# Side chains at a nanobody–oxidoreductase interface

The target is an oxidoreductase of the short-chain dehydrogenase/reductase family: MQLKDKVAIITGGASGIGKATTEKFVKEGAKVVIADFADQGESVAESFRKAGYDVLFVKTDVTKEEDVKHVIAEAVAKFGKLDIMFANAGIAADDNIDKLSYEKWQRTIDINLNGVFLSNKYAIEQMRKQGTGGSIVNAGSIHSLAGKPGVTAYASAKGGVKLLTQTLGATYAKEGIRVNAVGPGYIDTPLIEAAQGEYRQALVDLHPMGRLGKPEEVANAVAFLASDDASFISGTILVVDGGYTAV

The starting binder is a 123-residue nanobody: QVQLQESGGGLVQAGGSLRLSCTTSGLISSIVLYSWFRQAPGEEREFVGAIRAVTDGTDYADSVKGRFTISRDNAKNTFYLQMNSLKTEDTAVYYCAAWEPLGVTADDVKVYWGQGTQVTVSS

Predicted structure:
């Protein structure tokens, strides 16, 4: 068990990549706090508890400083410590700059960048207080590495996450706190199977591997970065993109 | 911003042929799919066919397979719908569309639409 007795918080942990990562972490022996804004997070946590895993749900808006402080306090109260933060909550609300409202820009920046800042800040403060080190994994993107037309706010936020990761991963390394990011390519979701199949195939064409990624493939990378097997890895972004950024 | 402009619609007799054009402009480098839809009066807009931007692979609705062909002319930033063996049930307003992914989840997509061009097939 790669994460035996580790205590993790996963923001956005009730759906998509976050839920897949919750599943991976508990199967690897971790205790997990799902920090999610969606009320369905409690039913997700309950399903994991019924399967015999230690999972807690805390309703969390990652843009609210007090909510982020609260979920960390709850993890410590319930499980005794914090070892891992996966700062994964995010949205993809965007447009070209000539059509993008300042409000929509602000919303994307608040969740995808400021939320990551808050999660990292208070996780690091708790880990420093504990004196036991830790691991932070931030959700980047292939767009942390390169922009494209139409991803004005999204790429700006994800670029910011990349450099925040570098800075924190260097700054706190001597204290045994590692900070890394994962950079997914296009990931398959249940909702896309209800969409037109030709659009899905068009996304597949962008990946040399000839398919979209699975949420569990991202979760595997997050688990590795979170684990002690990654002990000499800090400040990097690990792309999980089927070769997308290689060409 | 992607802008699309259809042309080539009109009146045609059953069994005849017509070629629609869709000229694209603006920031098209992020478009992954080009498609045609149609809408008959009182009906929902229905998929006709598509061409994938990277591979030029095509697919068509069952009702038009073997009769309609989509192609592209990248030098003119234009894609086409060649409609052969037309039937009266092909009468509709035809719309072209371009599909732009916005994030890394596959359901985060922006679809740009043309204004539509009327095709009328008389018996």
């Amino acid at each position: 068990m790669q994460l035996k007795d580790k205590v993790a918080i996963i923001t956005g942990g009730a759906s998509g990549i976050g839920k897949a990562t919750t599943e991976k972490f508990v199967k690897e022996g971790a205790k997990v706090v799902i920090a999610d804004f969606a009320d369905q997070g409690e039913s997700v946590a309950e399903s994991f508890r019924k399967a015999g895993y230690d999972v807690l749900f805390v309703k969390t808006d990652v843009t609210k400083e007090e909510d982020v402080k609260h979920v960390i306090a709850e993890a410590v109260a319930k499980f005794g410590k914090l070892d891992i933060m996966f700062a994964n909550a995010g949205i993809a609300a965007d447009d070209n700059i000539d059509k993008l409202s300042y409000e929509k820009w602000q919303r994307t920046i608040d969740i995808n960048l400021n939320g990551v800042f808050l999660s990292n800040k208070y996780a690091i403060e708790q880990m420093r207080k504990q004196g036991t080190g830790g691991s932070i994994v931030n959700a980047g993107s292939i767009h942390s590495l390169a922009g494209k037309p139409g991803v004005t706010a999204y790429a700006s936020a994800k670029g910011g996450v990349k450099l925040l990761t570098q800075t924190l991963g260097a700054t706190y390394a001597k204290e045994g706190i590692r900070v890394n990011a994962v950079g997914p390519g296009y990931i398959d979701t249940p909702l896309i199977e209800a969409a037109q199949g030709e659009y899905r195939q068009a996304l597949v064409d962008l990946h040399p591997m000839g398919r979209l990624g699975k949420p569990e493939e991202v979760a595997n990378a997050v688990a590795f970065l979170a684990s002690d097997d990654a002990s000499f890895i800090s400040g990097t972004i690990l792309v999980v993109d089927g070769g997308y950024t290689a060409v | 911003q992607v802008q699309l402009q259809e042309s080539g619609g009109g009146l045609v007799q059953a069994g005849g042929s017509l070629r629609l054009s869709c000229t694209t402009s603006g920031l098209i480098s992020s478009i992954v799919l080009y498609s045609w839809f149609r809408q008959a009066p009182g009906e929902e807009r229905e998929f006709v066919g598509a061409i994938r931007a990277v591979t030029d692979g095509t697919d068509y609705a069952d009702s038009v397979k073997g009769r309609f062909t989509i192609s592209r002319d990248n030098a003119k930033n234009t894609f086409y719908l060649q409609m052969n063996s037309l039937k009266t049930e092909d009468t509709a307003v035809y719309y072209c569309a371009a599909w732009e992914p916005l994030g890394v989840t596959a359901d985060d997509v922006k679809v740009y639409w043309g204004q539509g061009t009327q095709v009328t097939v008389s018996s």

The site includes target loops around residues 90–99, 148–151 and 185–195, and a helix around 198–206. Numbering runs sequentially along each chain, without an antibody scheme. All structures and binding effects here are computed predictions, not measurements.

Each mutant is made from the best design so far, the incumbent, and compared with it. The first incumbent is the starting nanobody, which has no reliable placement on the target.

## Mutant 1

Q: What does Asp107Asn do in the binder's CDR3?

A: The swap is predicted to be harmless, with no real gain, so the incumbent stays. It removes a negative charge while keeping the side chain's size. Neither version docks reliably, leaving no contacts to compare.

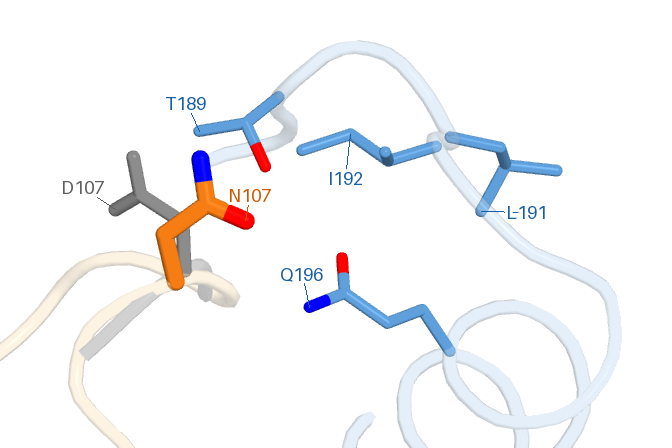
Asp107Asn beside target Thr189, Leu191, Ile192 and Gln196, with the old side chain gray, the new one orange and target residues blue. Only one of the repeated predictions is pictured each time, with dashes for its possible hydrogen bonds; the discussion ignores those that don't recur across predictions.

## Mutant 2

Q: How does Leu33Lys in CDR1 fare?

A: Predicted affinity is lower, and Leu33 is kept. A hydrophobic side chain becomes a charged one that is costly to bury, but with both placements uncertain, the cause is unknown.

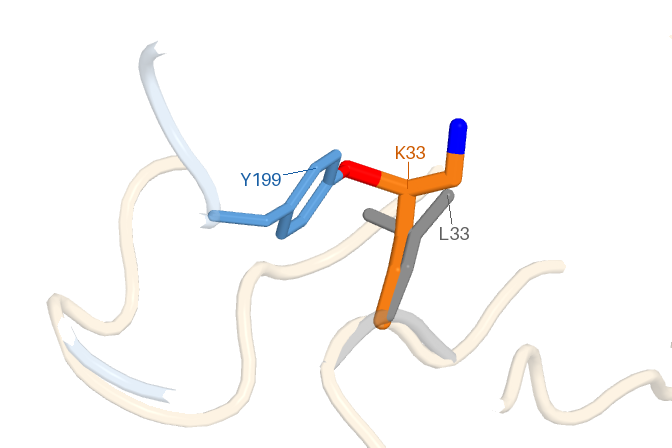
Leu33Lys near target Tyr199, with the old binder laid onto the new pose.

## Mutant 3

Q: What follows from Ser30Met in CDR1 with Trp99Asn, Thr105Val and Val109Phe in CDR3?

A: The set is predicted to be harmful and is dropped. It removes one aromatic ring, adds another and replaces two hydroxyl-bearing side chains with nonpolar ones. There is still no trustworthy pose, and no single swap can be blamed.

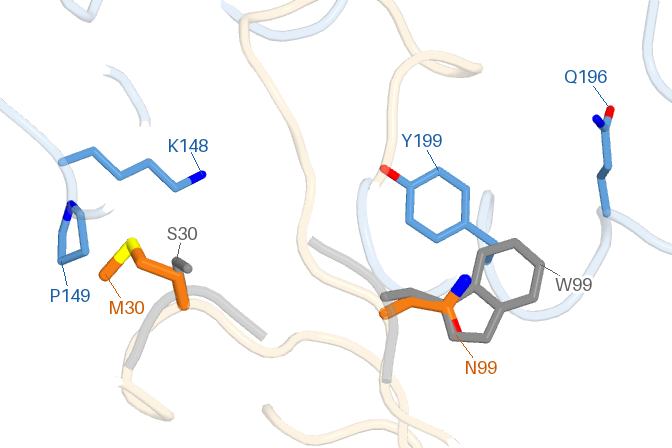
Ser30Met and Trp99Asn with target Lys148, Pro149, Gln196 and Tyr199.

## Mutant 4

Q: What happens with Val104Thr in CDR3?

A: Predicted affinity is about the same, so Val104 remains. Unlike the incumbent, this mutant has a defined pose. Thr104 rests against target Ile142, hydrogen-bonds to target Tyr154 and forms a backbone-to-backbone hydrogen bond with target Ile187. These contacts do not explain why no advantage follows.

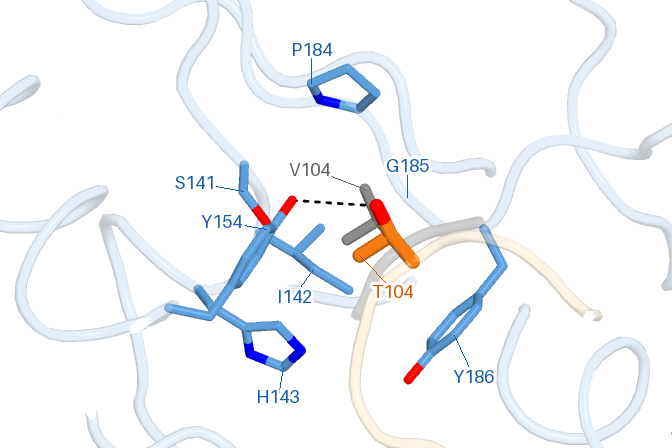
Val104Thr among target Ile142, Tyr154, Pro184 and their neighbors.

## Mutant 5

Q: How do Arg52Lys and Asp59Leu in CDR2 fare alongside Leu102Ile and Tyr112Lys in CDR3?

A: Together they lower predicted affinity, and none is retained. The swaps make the binder more positive and alter several side-chain shapes. Neither design settles convincingly on the target, so contacts cannot explain the loss.

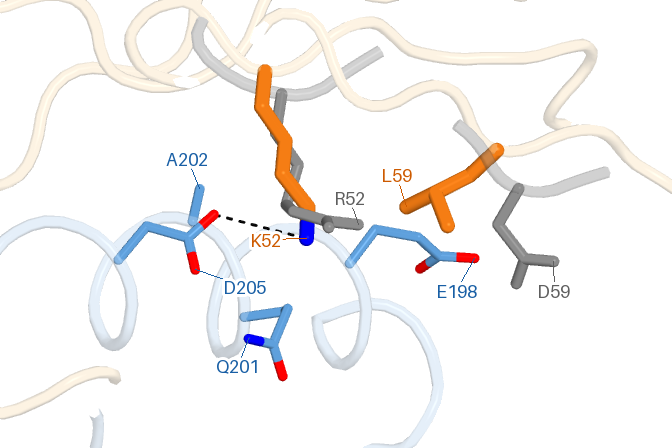
Arg52Lys and Asp59Leu with target Glu198, Gln201, Ala202 and Asp205.

## Mutant 6

Q: What is the effect of Val104Ile in CDR3?

A: It is predicted to be helpful, and this mutant becomes the incumbent. Where the valine design had no dependable pose, Ile104 lies against target Tyr154 and Pro184, with its backbone hydrogen-bonded to that of target Ile187.

Threonine makes the same backbone bond without a gain, so the side chain probably matters. Isoleucine keeps the branch next to the backbone that valine and threonine share, but its extra carbon may fill the space better.

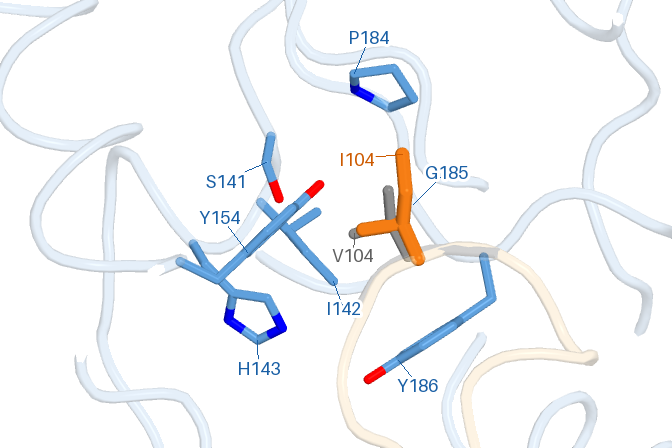
Val104Ile among target Ile142, Tyr154, Pro184 and their neighbors.

## Mutant 7

Q: What comes of combining Ser30Gly in CDR1, Val54Lys in CDR2, and Glu100Asp and Ala106Val in CDR3?

A: Predicted affinity is higher, and all four swaps carry forward. Glu100 only grazed target Asn96, Pro149 and Gly150, whereas the shorter Asp100 forms a salt bridge with target Lys148. Binder Pro101 now meets that lysine too. Ala106 made only faint contacts, while the larger Val106 presses against target Tyr199.

Lys54 touches target Asp205 as valine did, now with a complementary charge. Gly30 merely brushes target Lys148 and Pro149, where serine rested on the proline. The salt bridge and fuller packing are plausible contributors, but this mutant cannot separate them.

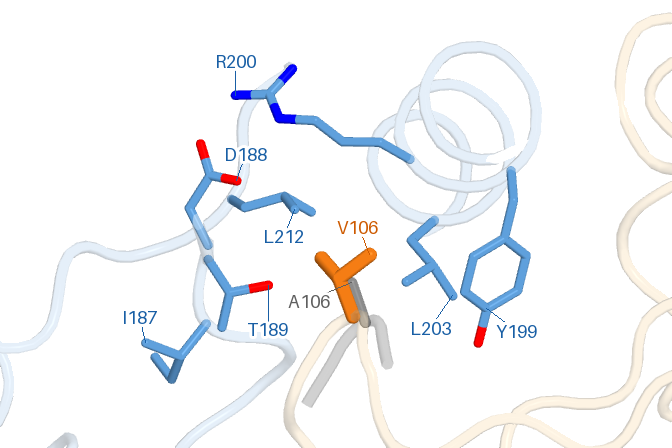
Ala106Val with target Ile187, Thr189, Tyr199, Arg200 and Leu203.

## Mutant 8

Q: How does the binder respond to Asp108Met in CDR3?

A: The swap is predicted to be helpful, giving a new incumbent. Both side chains touch target Ala92. Methionine may be the better partner for that methyl group, and it removes a negative charge facing a loop that carries target Asp94 and Asp95.

Elsewhere, binder Phe37 gains contact with target Ala194, binder Trp99 with target Glu193, and binder Ile104 with target Gly185. Binder Arg52 loses its salt bridge to target Glu198, and binder Pro101 leaves target Tyr199, so the benefit may not be purely local.

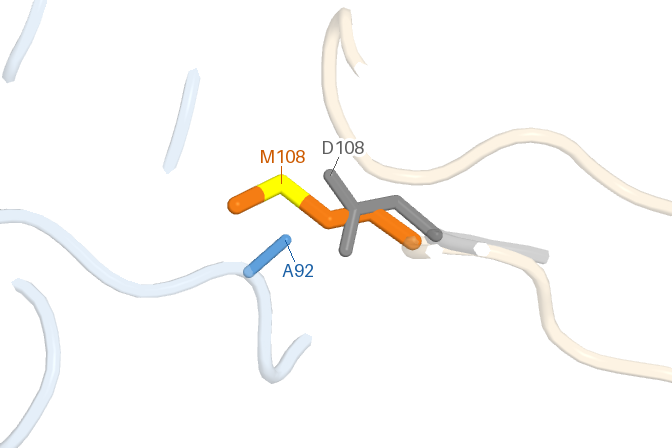
Asp108Met beside target Ala92.

## Mutant 9

Q: What does Thr105Ile do in CDR3?

A: Predicted affinity is much lower, so Thr105 stays. Threonine sits against target Thr189, while isoleucine meets target Ala92 instead. Binder Leu33, Phe37 and Phe47 lose their contacts with target Ala202, Ala194 and Glu198, respectively.

The Arg52 salt bridge to target Glu198 returns, and binder Val32 and Pro101 gain contacts, without making up the loss. The larger, nonpolar side chain may shift how the whole binder sits.

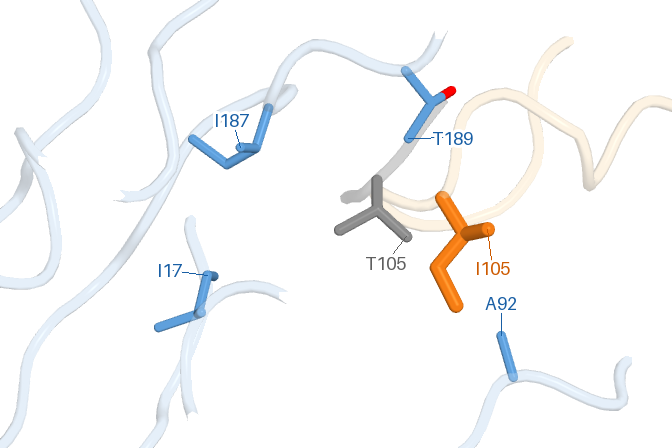
Thr105Ile with target Ile17, Ala92, Ile187 and Thr189.

## Mutant 10

Q: What is the result of Val32Trp in CDR1?

A: This swap is predicted to be very harmful and is discarded. Val32 nestles against Tyr199 and Ala202 on the target helix, but with tryptophan the binder can no longer be placed reliably. The likely reason is that the large ring system does not fit where the compact valine does.

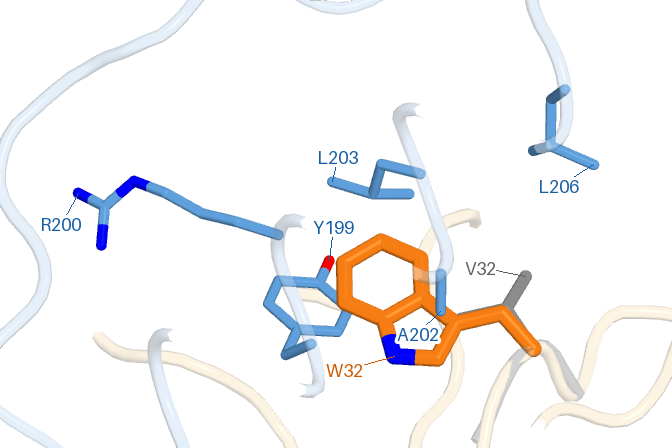
Val32Trp laid onto the earlier design's pose, with target Tyr199, Ala202, Leu203 and Leu206.

## Mutant 11

Q: How does Ile104Leu in CDR3 compare?

A: Predicted affinity falls sharply, and Ile104 is retained. Leucine keeps the backbone bond to target Ile187 and the contacts with target Ile142 and Pro184, but trades target Gly185 for Ser141 and Tyr186. Binder Val106 moves from target Arg200 toward Leu203, and binder Val109 loses target Leu191.

Leucine is the same size as isoleucine but branches one carbon farther out. Taken with valine and threonine, this suggests that the position needs both isoleucine's length and its shape.

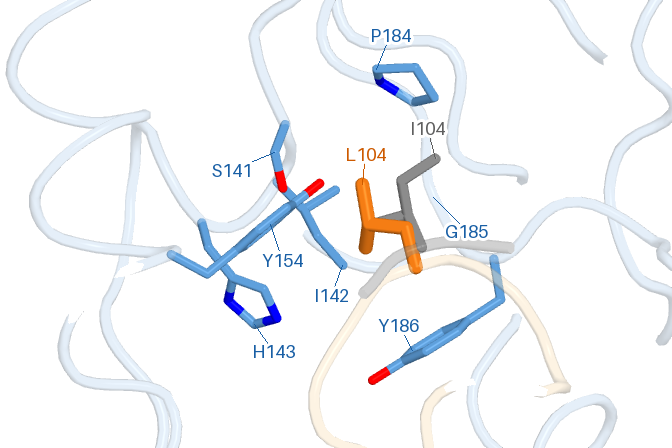
Ile104Leu among target Ser141, Ile142, Pro184, Gly185 and Tyr186.

## Mutant 12

Q: What does Leu102Ile in CDR3 do on its own?

A: It is predicted to be harmful, and the incumbent stands. Leu102 lies against target Asp94, whereas Ile102 touches target Ala92, and binder Val106 loses contact with target Arg200. Branching closer to the backbone may alter the loop's fit. Mutant 5 also included this swap, but with other swaps and in a different background.

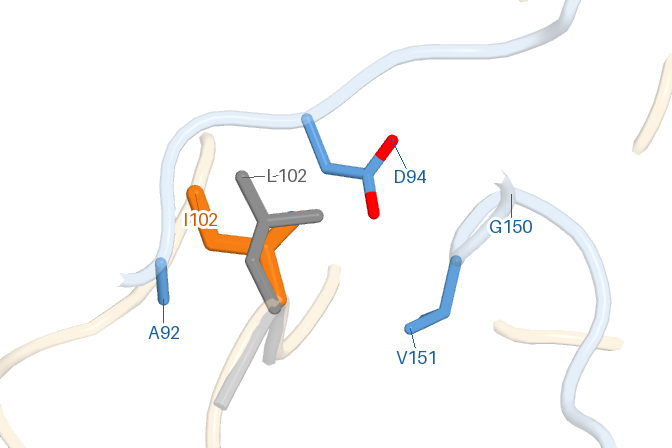
Leu102Ile with target Ala92, Asp94, Gly150 and Val151.

## Mutant 13

Q: What happens when Val106Ala restores the original CDR3 residue?

A: Predicted affinity is far lower, so valine stays. Val106 contacts target Asp188, Leu191, Tyr199 and Arg200, and its backbone hydrogen-bonds to target Ile187 and Thr189. Alanine only skims target Thr189, Tyr199 and Leu203. Binder Phe37, Trp99 and Ile104 also lose contacts, although Arg52 regains target Glu198 and Pro101 regains target Tyr199.

Valine's branched side chain probably holds the backbone in position for those bonds. This reversal isolates one swap from mutant 7 and supports its importance in the incumbent.

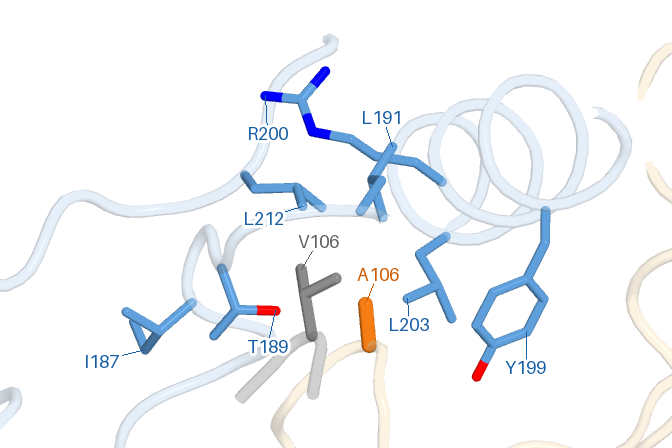
Val106Ala with target Ile187, Thr189, Leu191, Tyr199 and Arg200.

## Mutant 14

Q: How does the binder fare with Ile28Pro in CDR1, Arg52Gly and Lys54Thr in CDR2, and Trp99Gln in CDR3?

A: The combination is predicted to be severely harmful and is not kept. The mutant has no credible docking position. In the incumbent, Arg52 lies along target Gln201 and Ala202 and forms a salt bridge with target Asp205. Lys54 touches target Asp205 and Leu206, and Trp99 covers target Glu193, Ala195 and Tyr199.

Removing these charges and the broad ring could each be costly. Ile28 has no consistent target contact, but proline could reshape its loop. The individual effects remain unresolved.

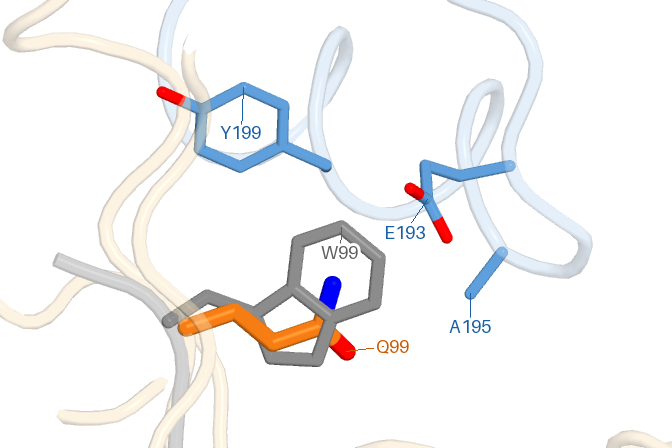
Trp99Gln laid onto the earlier design's pose, with target Glu193, Ala195 and Tyr199.

## Mutant 15

Q: What is the effect of Gly103Ala in CDR3?

A: Predicted affinity drops steeply, and Gly103 remains. Glycine lightly brushes target Ala92, Tyr154 and Tyr186. Alanine presses on that Ala92 and adds a backbone hydrogen bond to Tyr186, yet binder Phe37, Phe47 and Lys54 lose target Ala194, Glu198 and Leu206, respectively.

Binder Val32 and Val106 gain contacts, and Arg52 again bridges to target Glu198. The added methyl may crowd the loop or restrict its backbone, bringing local contact at the expense of the wider fit.

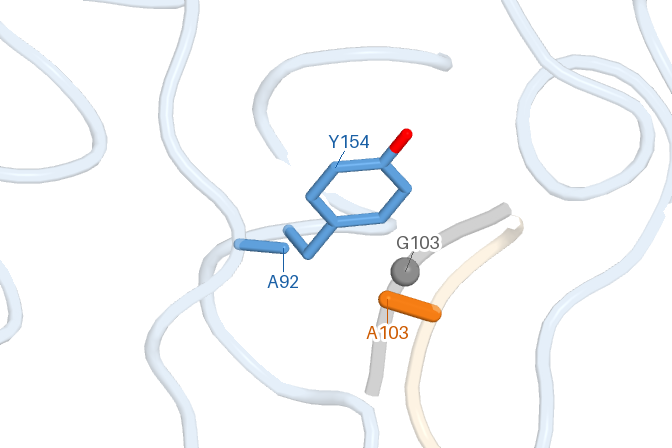
Gly103Ala with target Ala92 and Tyr154.

## Mutant 16

Q: What does Gly26Arg do in CDR1?

A: Predicted affinity rises, and this mutant becomes the incumbent. Gly26 made a backbone hydrogen bond to target Asn96. Arg26 instead forms a salt bridge with target Asp95 and lies against target Lys99.

Target Asn96 now hydrogen-bonds to the backbone of binder Leu27 and to binder Ser29, which also touches target Pro149. The long, positive side chain appears to secure CDR1 against this acidic loop.

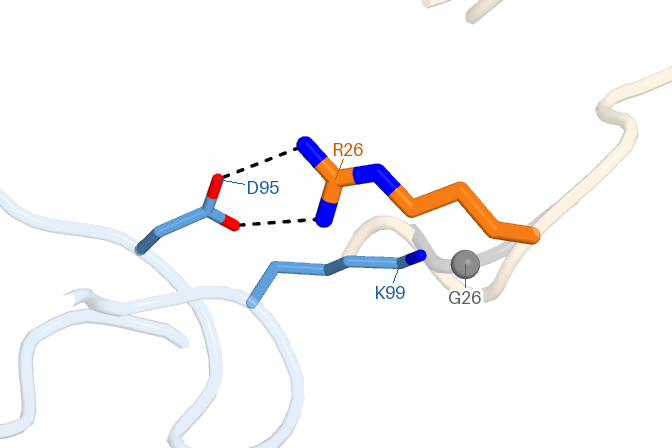
Gly26Arg with target Asp95 and Lys99, with the old binder laid onto the new pose.

## The resulting design

Mutant 16 is the best overall, with a confidently modelled interface and much higher predicted affinity than the start. It carries Gly26Arg, Ser30Gly, Val54Lys, Glu100Asp, Val104Ile, Ala106Val and Asp108Met.

Its sequence is: QVQLQESGGGLVQAGGSLRLSCTTSRLISGIVLYSWFRQAPGEEREFVGAIRAKTDGTDYADSVKGRFTISRDNAKNTFYLQMNSLKTEDTAVYYCAAWDPLGITVDMVKVYWGQGTQVTVSS

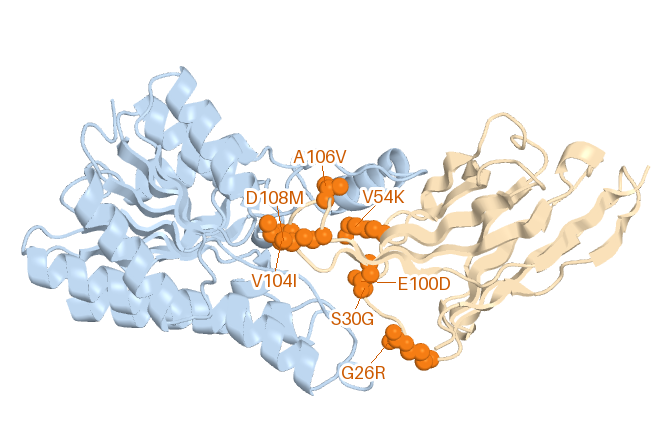
The final complex, with the target pale blue, the binder pale orange and side chains that differ from the start shown as orange spheres.

## What this target wants from a binder

The predictions favor a precisely shaped CDR3. Binder Ile104 and Val106 provide branched, nonpolar side chains while their backbones bond to target Ile187. Around them, the preferred residues are leucine at 102, glycine at 103, the small, polar threonine at 105 and methionine over aspartate at 108.

Along the target's 193–206 stretch, the favored design presents a compact Val32 with hydrophobic Leu33, Phe37, Phe47 and Trp99. Complementary charges complete the interface: binder Arg26 and Lys110 pair with target Asp95, binder Arg52 with target Asp205, and binder Asp100 with target Lys148. Of these charged residues, only Arg26 is tested alone.

The predictions argue against added bulk at binder positions 32, 103 and 105, shrinking 106, and exchanging leucine and isoleucine at 102 or 104. A new contact is not enough in itself, since the salt bridge from binder Arg52 to target Glu198 reappears in several mutants with far lower predicted affinity.